Designing a minibinder for a Spirochaetota ferredoxin domain protein

Our target is a (2Fe-2S) ferredoxin domain-containing protein from Spirochaetota.

Target sequence: MEQKAEKHRITICMGSSCFSRGNSVNAELVQRLIQEGKIRAELQDAEVTGTLCEGLCKDGPIVIIDGIIHRQVTPMVLQDLLTSSNRVRERA

Starting binder: GPKPSWEELADELAELAKLLARFAKQLGDEENEKKFKEIEEKAKAVKSDKELAKLVKEFKRRLRRFGKKNKLGKGYVFYVLGVLFIEQYEAMS

Computed backbone of the complex, before any changes:
């Protein structure tokens, strides 16, 4: 009976600095990973949306995954974030 | 809080239109590819918030036609971002 309260979310910053510094490419990457089925299984049905960043643009591109803000996100970093089926457990 | 300026919103629209033109090309939709490229060029050339408002209305109509023609919805990131841009723009007016 658990509703989709735990649906995952990917939010792409649409501020002009974020787009001009790479989030337009990152948006294409998200769509391609979903279409090709290469995104982590739990993210296959993720809600993908956008936001206008408040004051974070200088450290763009900004991508928010499940509420966690990621800064300076290159396509390589984003691909790793979205396709690693297990975030290698950090050796504390 | 700091709201985006109309200049920043025009830059956003130009980037969105560029992506939508590329997406329309991938779909084989030559008419919408051309129309979105025209919107990109107009967005780069706007000189006032009033010019931008007219262009956003044009973009809204074009995005709707593009979405209906190609049966686009939630699963298409650039379409979703276009809808969000319009909603945020209209909420500011």
């Amino acid at each position: 009976m658990e509703q989709k309260a735990e649906k995952h979310r990917i939010t792409i910053c649409m501020g002009s600095s974020c787009f001009s510094r790479g989030n337009s490419v990152n948006a294409e990457l998200v769509q391609r990973l979903i279409q090709e089925g290469k995104i982590r299984a739990e993210l296959q049905d993720a809600e993908v949306t956008g936001t206008l960043c408040e004051g974070l643009c200088k450290d763009g591109p900004i991508v928010i995954i499940d509420g966690i803000i990621h800064r300076q996100v290159t396509p390589m970093v984003l691909q790793d974030l979205l396709t690693s089926s297990n975030r290698v457990r950090e050796r504390a | 809080g700091p709201k985006p300026s109309w200049e920043e919103l025009a830059d956003e629209l130009a980037e969105l239109a560029k992506l939508l033109a590329r997406f329309a090309k991938q779909l084989g939709d030559e008419e919408n590819e051309k129309k979105f490229k025209e919107i990109e060029e107009k967005a780069k050339a706007v000189k006032s918030d009033k010019e931008l408002a007219k262009l956003v209305k044009e973009f809204k109509r074009r995005l709707r036609r593009f979405g209906k023609k190609n049966k686009l919805g939630k699963g298409y990131v650039f379409y979703v971002l276009g809808v969000l841009f319009i909603e945020q723009y209209e909420a500011m007016s």

Every structure and outcome here is computed rather than measured, with each mutation judged by comparing predicted interfaces.

We begin with Phe78Ile, in helix 4 of the binder, where phenylalanine rests against Ala27 and Glu28 on a target helix. This candidate is predicted to bind better. Isoleucine keeps those contacts and adds packing and a backbone hydrogen bond with target Gln31. Nearby, binder Phe23 also reaches Gln31, and binder Val77 meets target Val30. A more compact hydrophobic side chain probably lets the helices settle together. This becomes the template, the best design so far, on which we build.

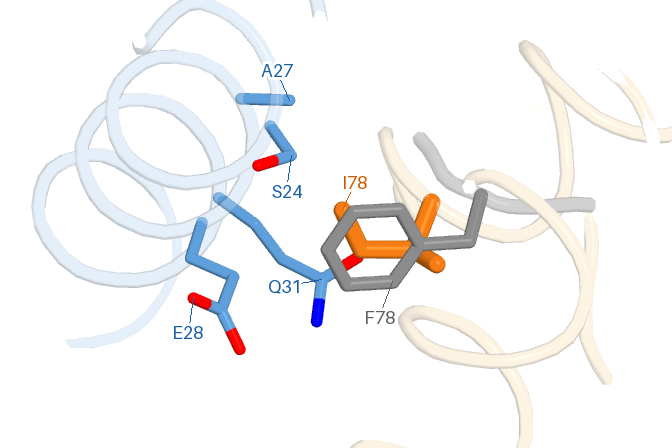
Phe78Ile, with the old side chain in gray, the new one in orange, and target Ser24, Ala27, Glu28 and Gln31 in blue. Each close-up shows one of several predicted models, with close polar atoms joined by dashes; the discussion ignores those that don't recur across predictions.

In binder helix 1, Glu15Met replaces a glutamate lying against target Phe19. Predicted binding is about the same, so we keep the template. Methionine touches target Ser16 as well as Phe19, but an added contact need not bring an advantage.

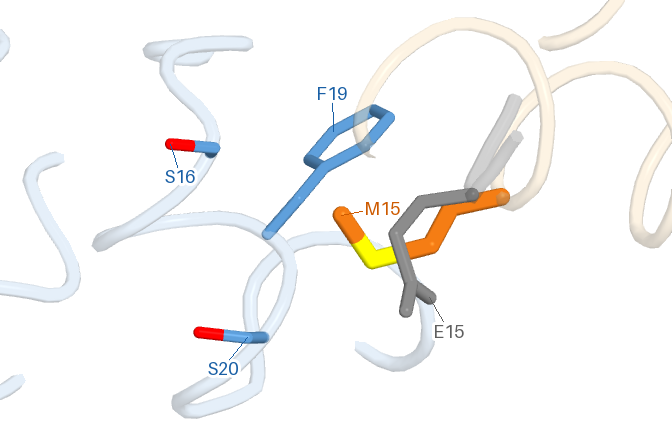
Glu15Met beside target Ser16, Phe19 and Ser20.

Further along that helix, Gln26Leu changes a glutamine that only grazes target Glu28. The candidate is predicted to bind worse. Leucine finds no lasting contact, binder Leu81 loses target Phe19, and binder Lys74 comes near the similarly charged target Lys7. A polar residue may suit this edge of the interface, where leucine has nothing to bury itself against.

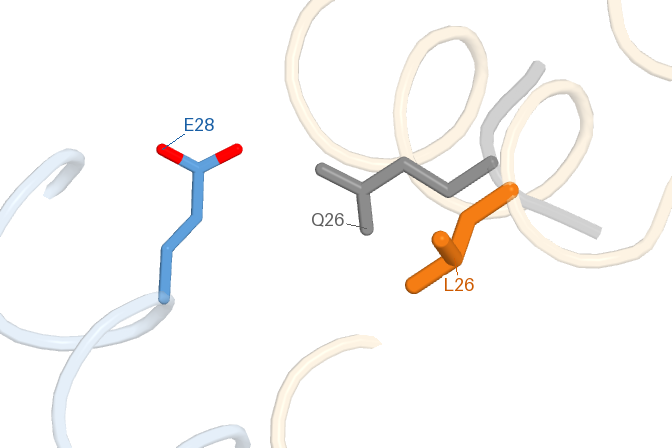
Gln26Leu with target Glu28.

Back in helix 4, Phe85Leu alters a residue in marginal contact with target Met14. Here the prediction is for worse binding. Leucine still brushes Met14, and binder Pro4 gains contact with target Leu52, but binder Gln88 loses its hydrogen bond to the Leu52 backbone. The ring may help hold its neighbors in position.

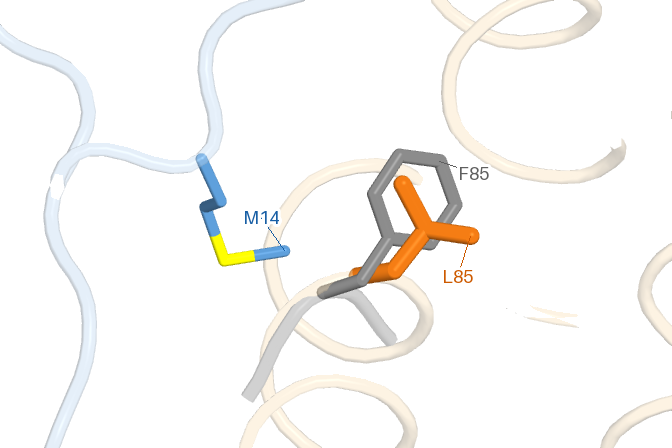
Phe85Leu near target Met14.

Phe85Val puts valine in place of the same ring at the fringe of target Met14. This candidate is predicted to bind far worse, and it has no reliable placement on the target. Valine is smaller still and less comfortable in a helix, which fits a structural role for the phenylalanine.

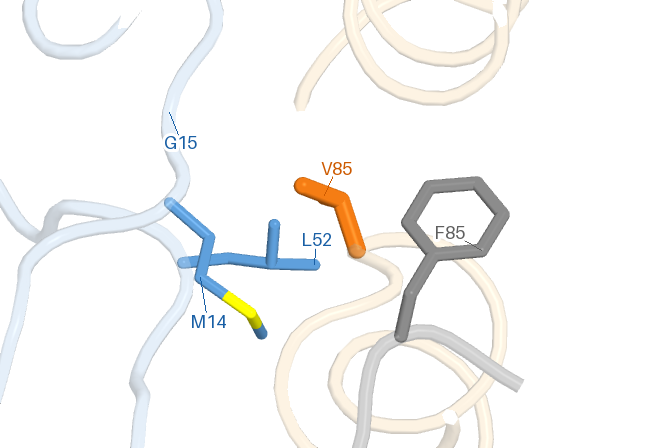
Phe85Val laid over the template's pose, with target Met14, Gly15 and Leu52.

Now take Leu19Lys, in helix 1, where the binder's leucine sits against target Ser24 and Glu28. Predicted binding is far worse. The position of the binder becomes uncertain, leaving us no new contacts to read. You might expect lysine to pair with the glutamate, but the cost of partly burying a charge probably outweighs that attraction.

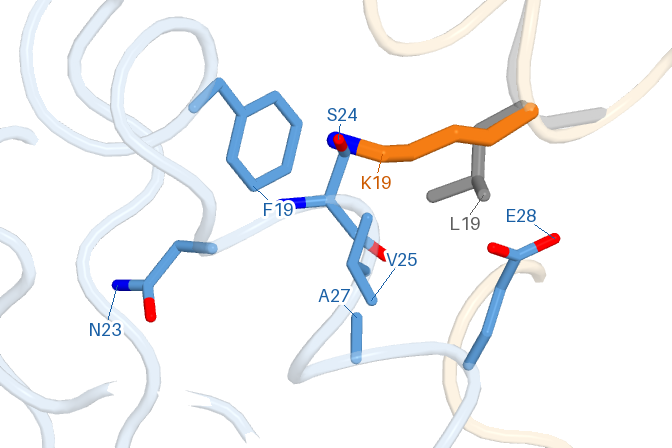
Leu19Lys on the template's pose, among target Phe19, Asn23, Ser24, Val25, Ala27 and Glu28.

Ile78Asp exchanges the isoleucine packed against target Ala27, Glu28 and Gln31 for a short acid. It is predicted to bind far worse, with no convincing bound arrangement. The likely trouble is that it removes hydrophobic surface while setting a negative charge beside Glu28.

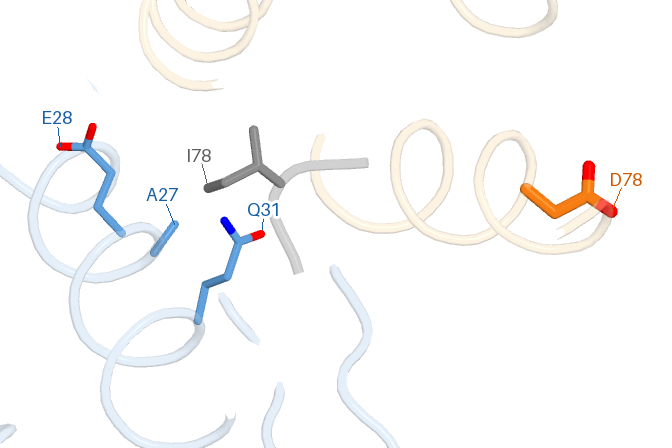
Ile78Asp superimposed on the template's pose, facing target Ala27, Glu28 and Gln31.

With Leu19Phe, an aromatic ring replaces the leucine that meets target Ser24 and Glu28. The predicted binding is again far worse, and the complex is too uncertain to interpret. Being hydrophobic is apparently not enough here, and the ring may be too bulky for the space.

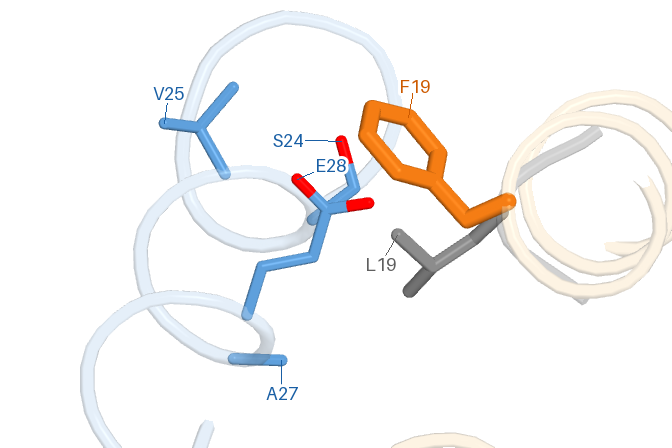
Leu19Phe with target Ser24, Val25, Ala27 and Glu28.

Ile78Ser offers a small, uncharged side chain where isoleucine touches target Ala27, Glu28 and Gln31. This candidate is predicted to bind far worse and takes up no dependable position. Since serine carries no charge, losing the hydrophobic bulk seems sufficient to do the damage.

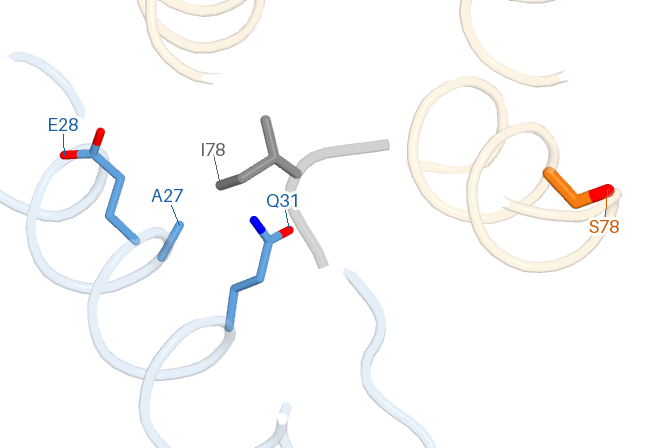
Ile78Ser placed on the template's pose, beside target Ala27, Glu28 and Gln31.

Leu19His brings a smaller, polar ring to the leucine's place against target Ser24 and Glu28. It is predicted to bind worse. Histidine packs against Ser24 and hydrogen bonds to it, but neither it nor binder Ile78 now packs against Glu28. Binder Glu12 also shifts from target Ser16 to Met14. The new bond apparently cannot repay the loss of leucine's fit.

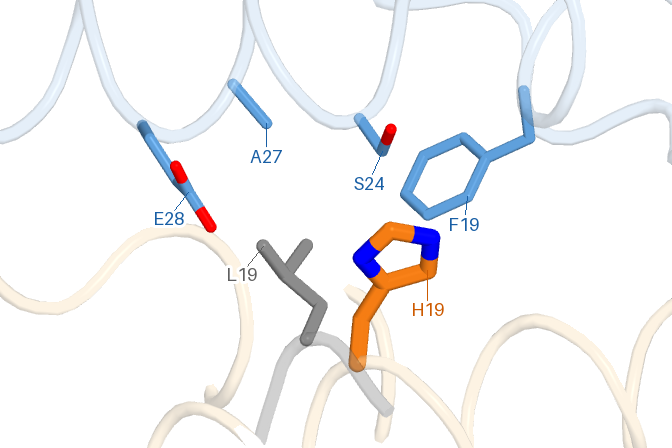
Leu19His among target Phe19, Ser24, Ala27 and Glu28.

Ile78Thr keeps the branching of the isoleucine that lies on target Ala27, Glu28 and Gln31, in a shorter side chain with a hydroxyl. Binding is predicted to be worse. Threonine only skims Glu28 and Gln31, suggesting that isoleucine's nonpolar reach matters beyond its branching. The template still carries Phe78Ile alone.

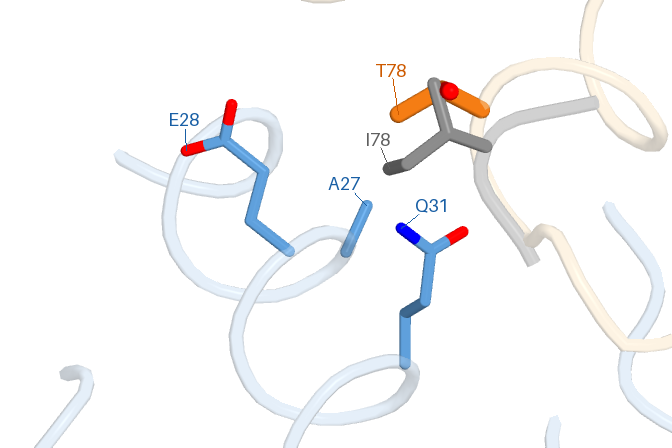
Ile78Thr opposite target Ala27, Glu28 and Gln31.

Elsewhere in helix 4, Leu84Asp replaces a leucine in contact with target Met14 and Thr49. This candidate is predicted to bind far better. Aspartate lies against Gly50, on a target strand, and hydrogen bonds to its backbone, while binder Phe85 now packs against Met14. The gain could come from that bond, or from a smaller side chain letting the helix approach the strand. We carry this mutation into the template.

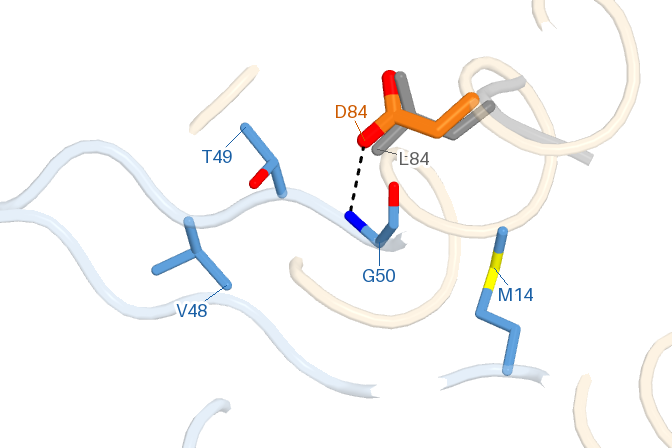
Leu84Asp with target Met14, Val48, Thr49 and Gly50.

Arg22Ile, in helix 1, changes an arginine that forms a salt bridge with target Glu28. Against the new template, it is predicted to bind far worse. Isoleucine hardly reaches the glutamate and cannot complement its charge, so the missing salt bridge is the likely cause.

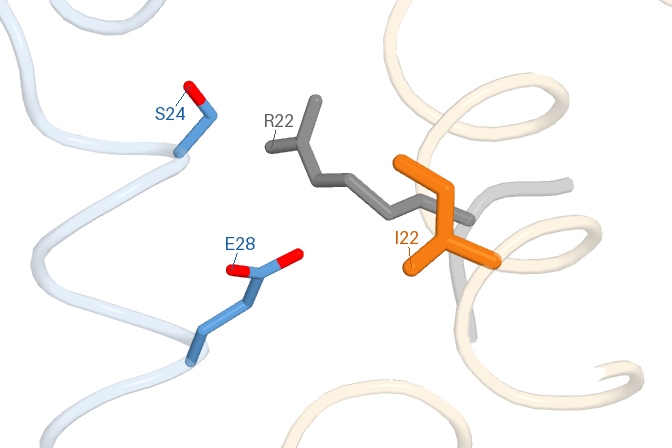
Arg22Ile near target Ser24 and Glu28.

Earlier in the same helix, Glu12Thr shortens a side chain that rests on target Gly15 and Ser16. The prediction is for better binding. Threonine hydrogen bonds to the backbone of target Met14 and Ser16 and packs against target Met14 and Phe19. Binder Leu9 gains target Leu52, although binder Phe85 gives up its packing on Met14. Threonine seems to suit a spot where exposed backbone lies beside hydrophobic side chains, and it joins the template.

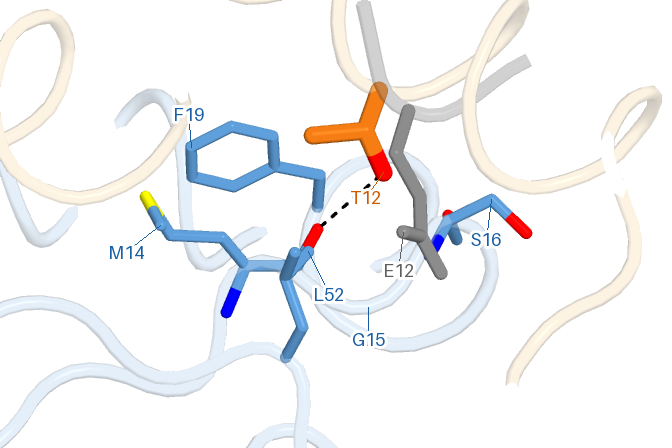
Glu12Thr among target Met14, Gly15, Ser16, Phe19 and Leu52.

Thr12Leu swaps that threonine, with its bonds to the target backbone and its packing on Met14 and Phe19, for a purely hydrophobic residue. The candidate is predicted to bind worse. Leucine retains the packing but loses the hydrogen bonds, which suggests that the hydroxyl matters. Threonine stays.

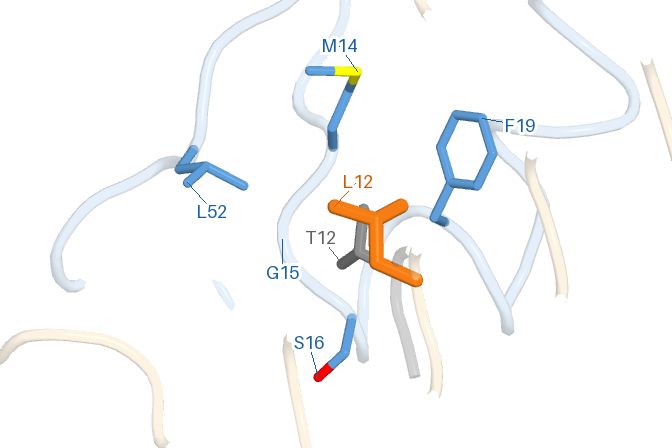
Thr12Leu with target Met14, Gly15, Ser16, Phe19 and Leu52.

Asp84Ala trims away the carboxylate of the residue that touches target Gly50 and bonds to its backbone. Predicted binding is essentially unchanged, and the template keeps aspartate. Alanine still lies against Gly50, without the hydrogen bond. The earlier gain therefore probably owes more to removing leucine's bulk than to making that bond.

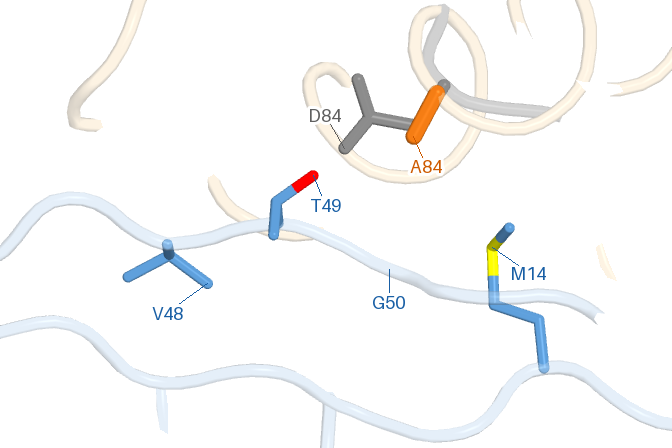
Asp84Ala beside target Met14, Val48, Thr49 and Gly50.

The best design of the series combines Glu12Thr, Phe78Ile and Leu84Asp. It is predicted to bind far better than the start, and its interface is modelled with confidence.

Final binder: GPKPSWEELADTLAELAKLLARFAKQLGDEENEKKFKEIEEKAKAVKSDKELAKLVKEFKRRLRRFGKKNKLGKGYVIYVLGVDFIEQYEAMS

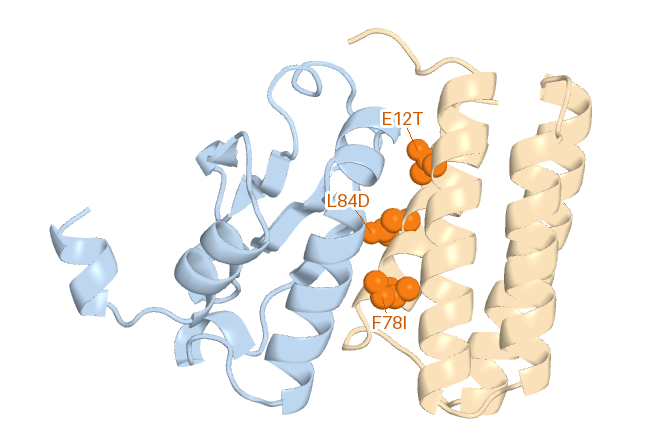
The final complex, with the target in pale blue, the binder in pale orange, and the side chains that differ from the start as orange spheres.

So what does this target want from a binder? Against the target helix bearing Ser24, Ala27, Glu28 and Gln31, the predictions favor medium-sized aliphatic side chains, leucine at binder position 19 and isoleucine at 78, with Arg22 supplying a positive partner for Glu28. Around target Met14 and Phe19, where binder Leu16 and Leu81 also pack, they favor threonine at 12, which can both pack and bond to backbone. Facing the target strand at Gly50, they favor a small residue at 84, with aspartate and alanine serving about equally. Binder Val77 and Gln88 also contribute to the modelled interface, though no mutation tests them.

The predictions argue against lysine or rings at binder position 19, small polar or acidic residues at 78, leucine's bulk at 84, and giving up the salt bridge at 22. They also favor keeping binder Gln26 and Phe85, a reminder that a residue can matter even when it makes little direct contact with the target.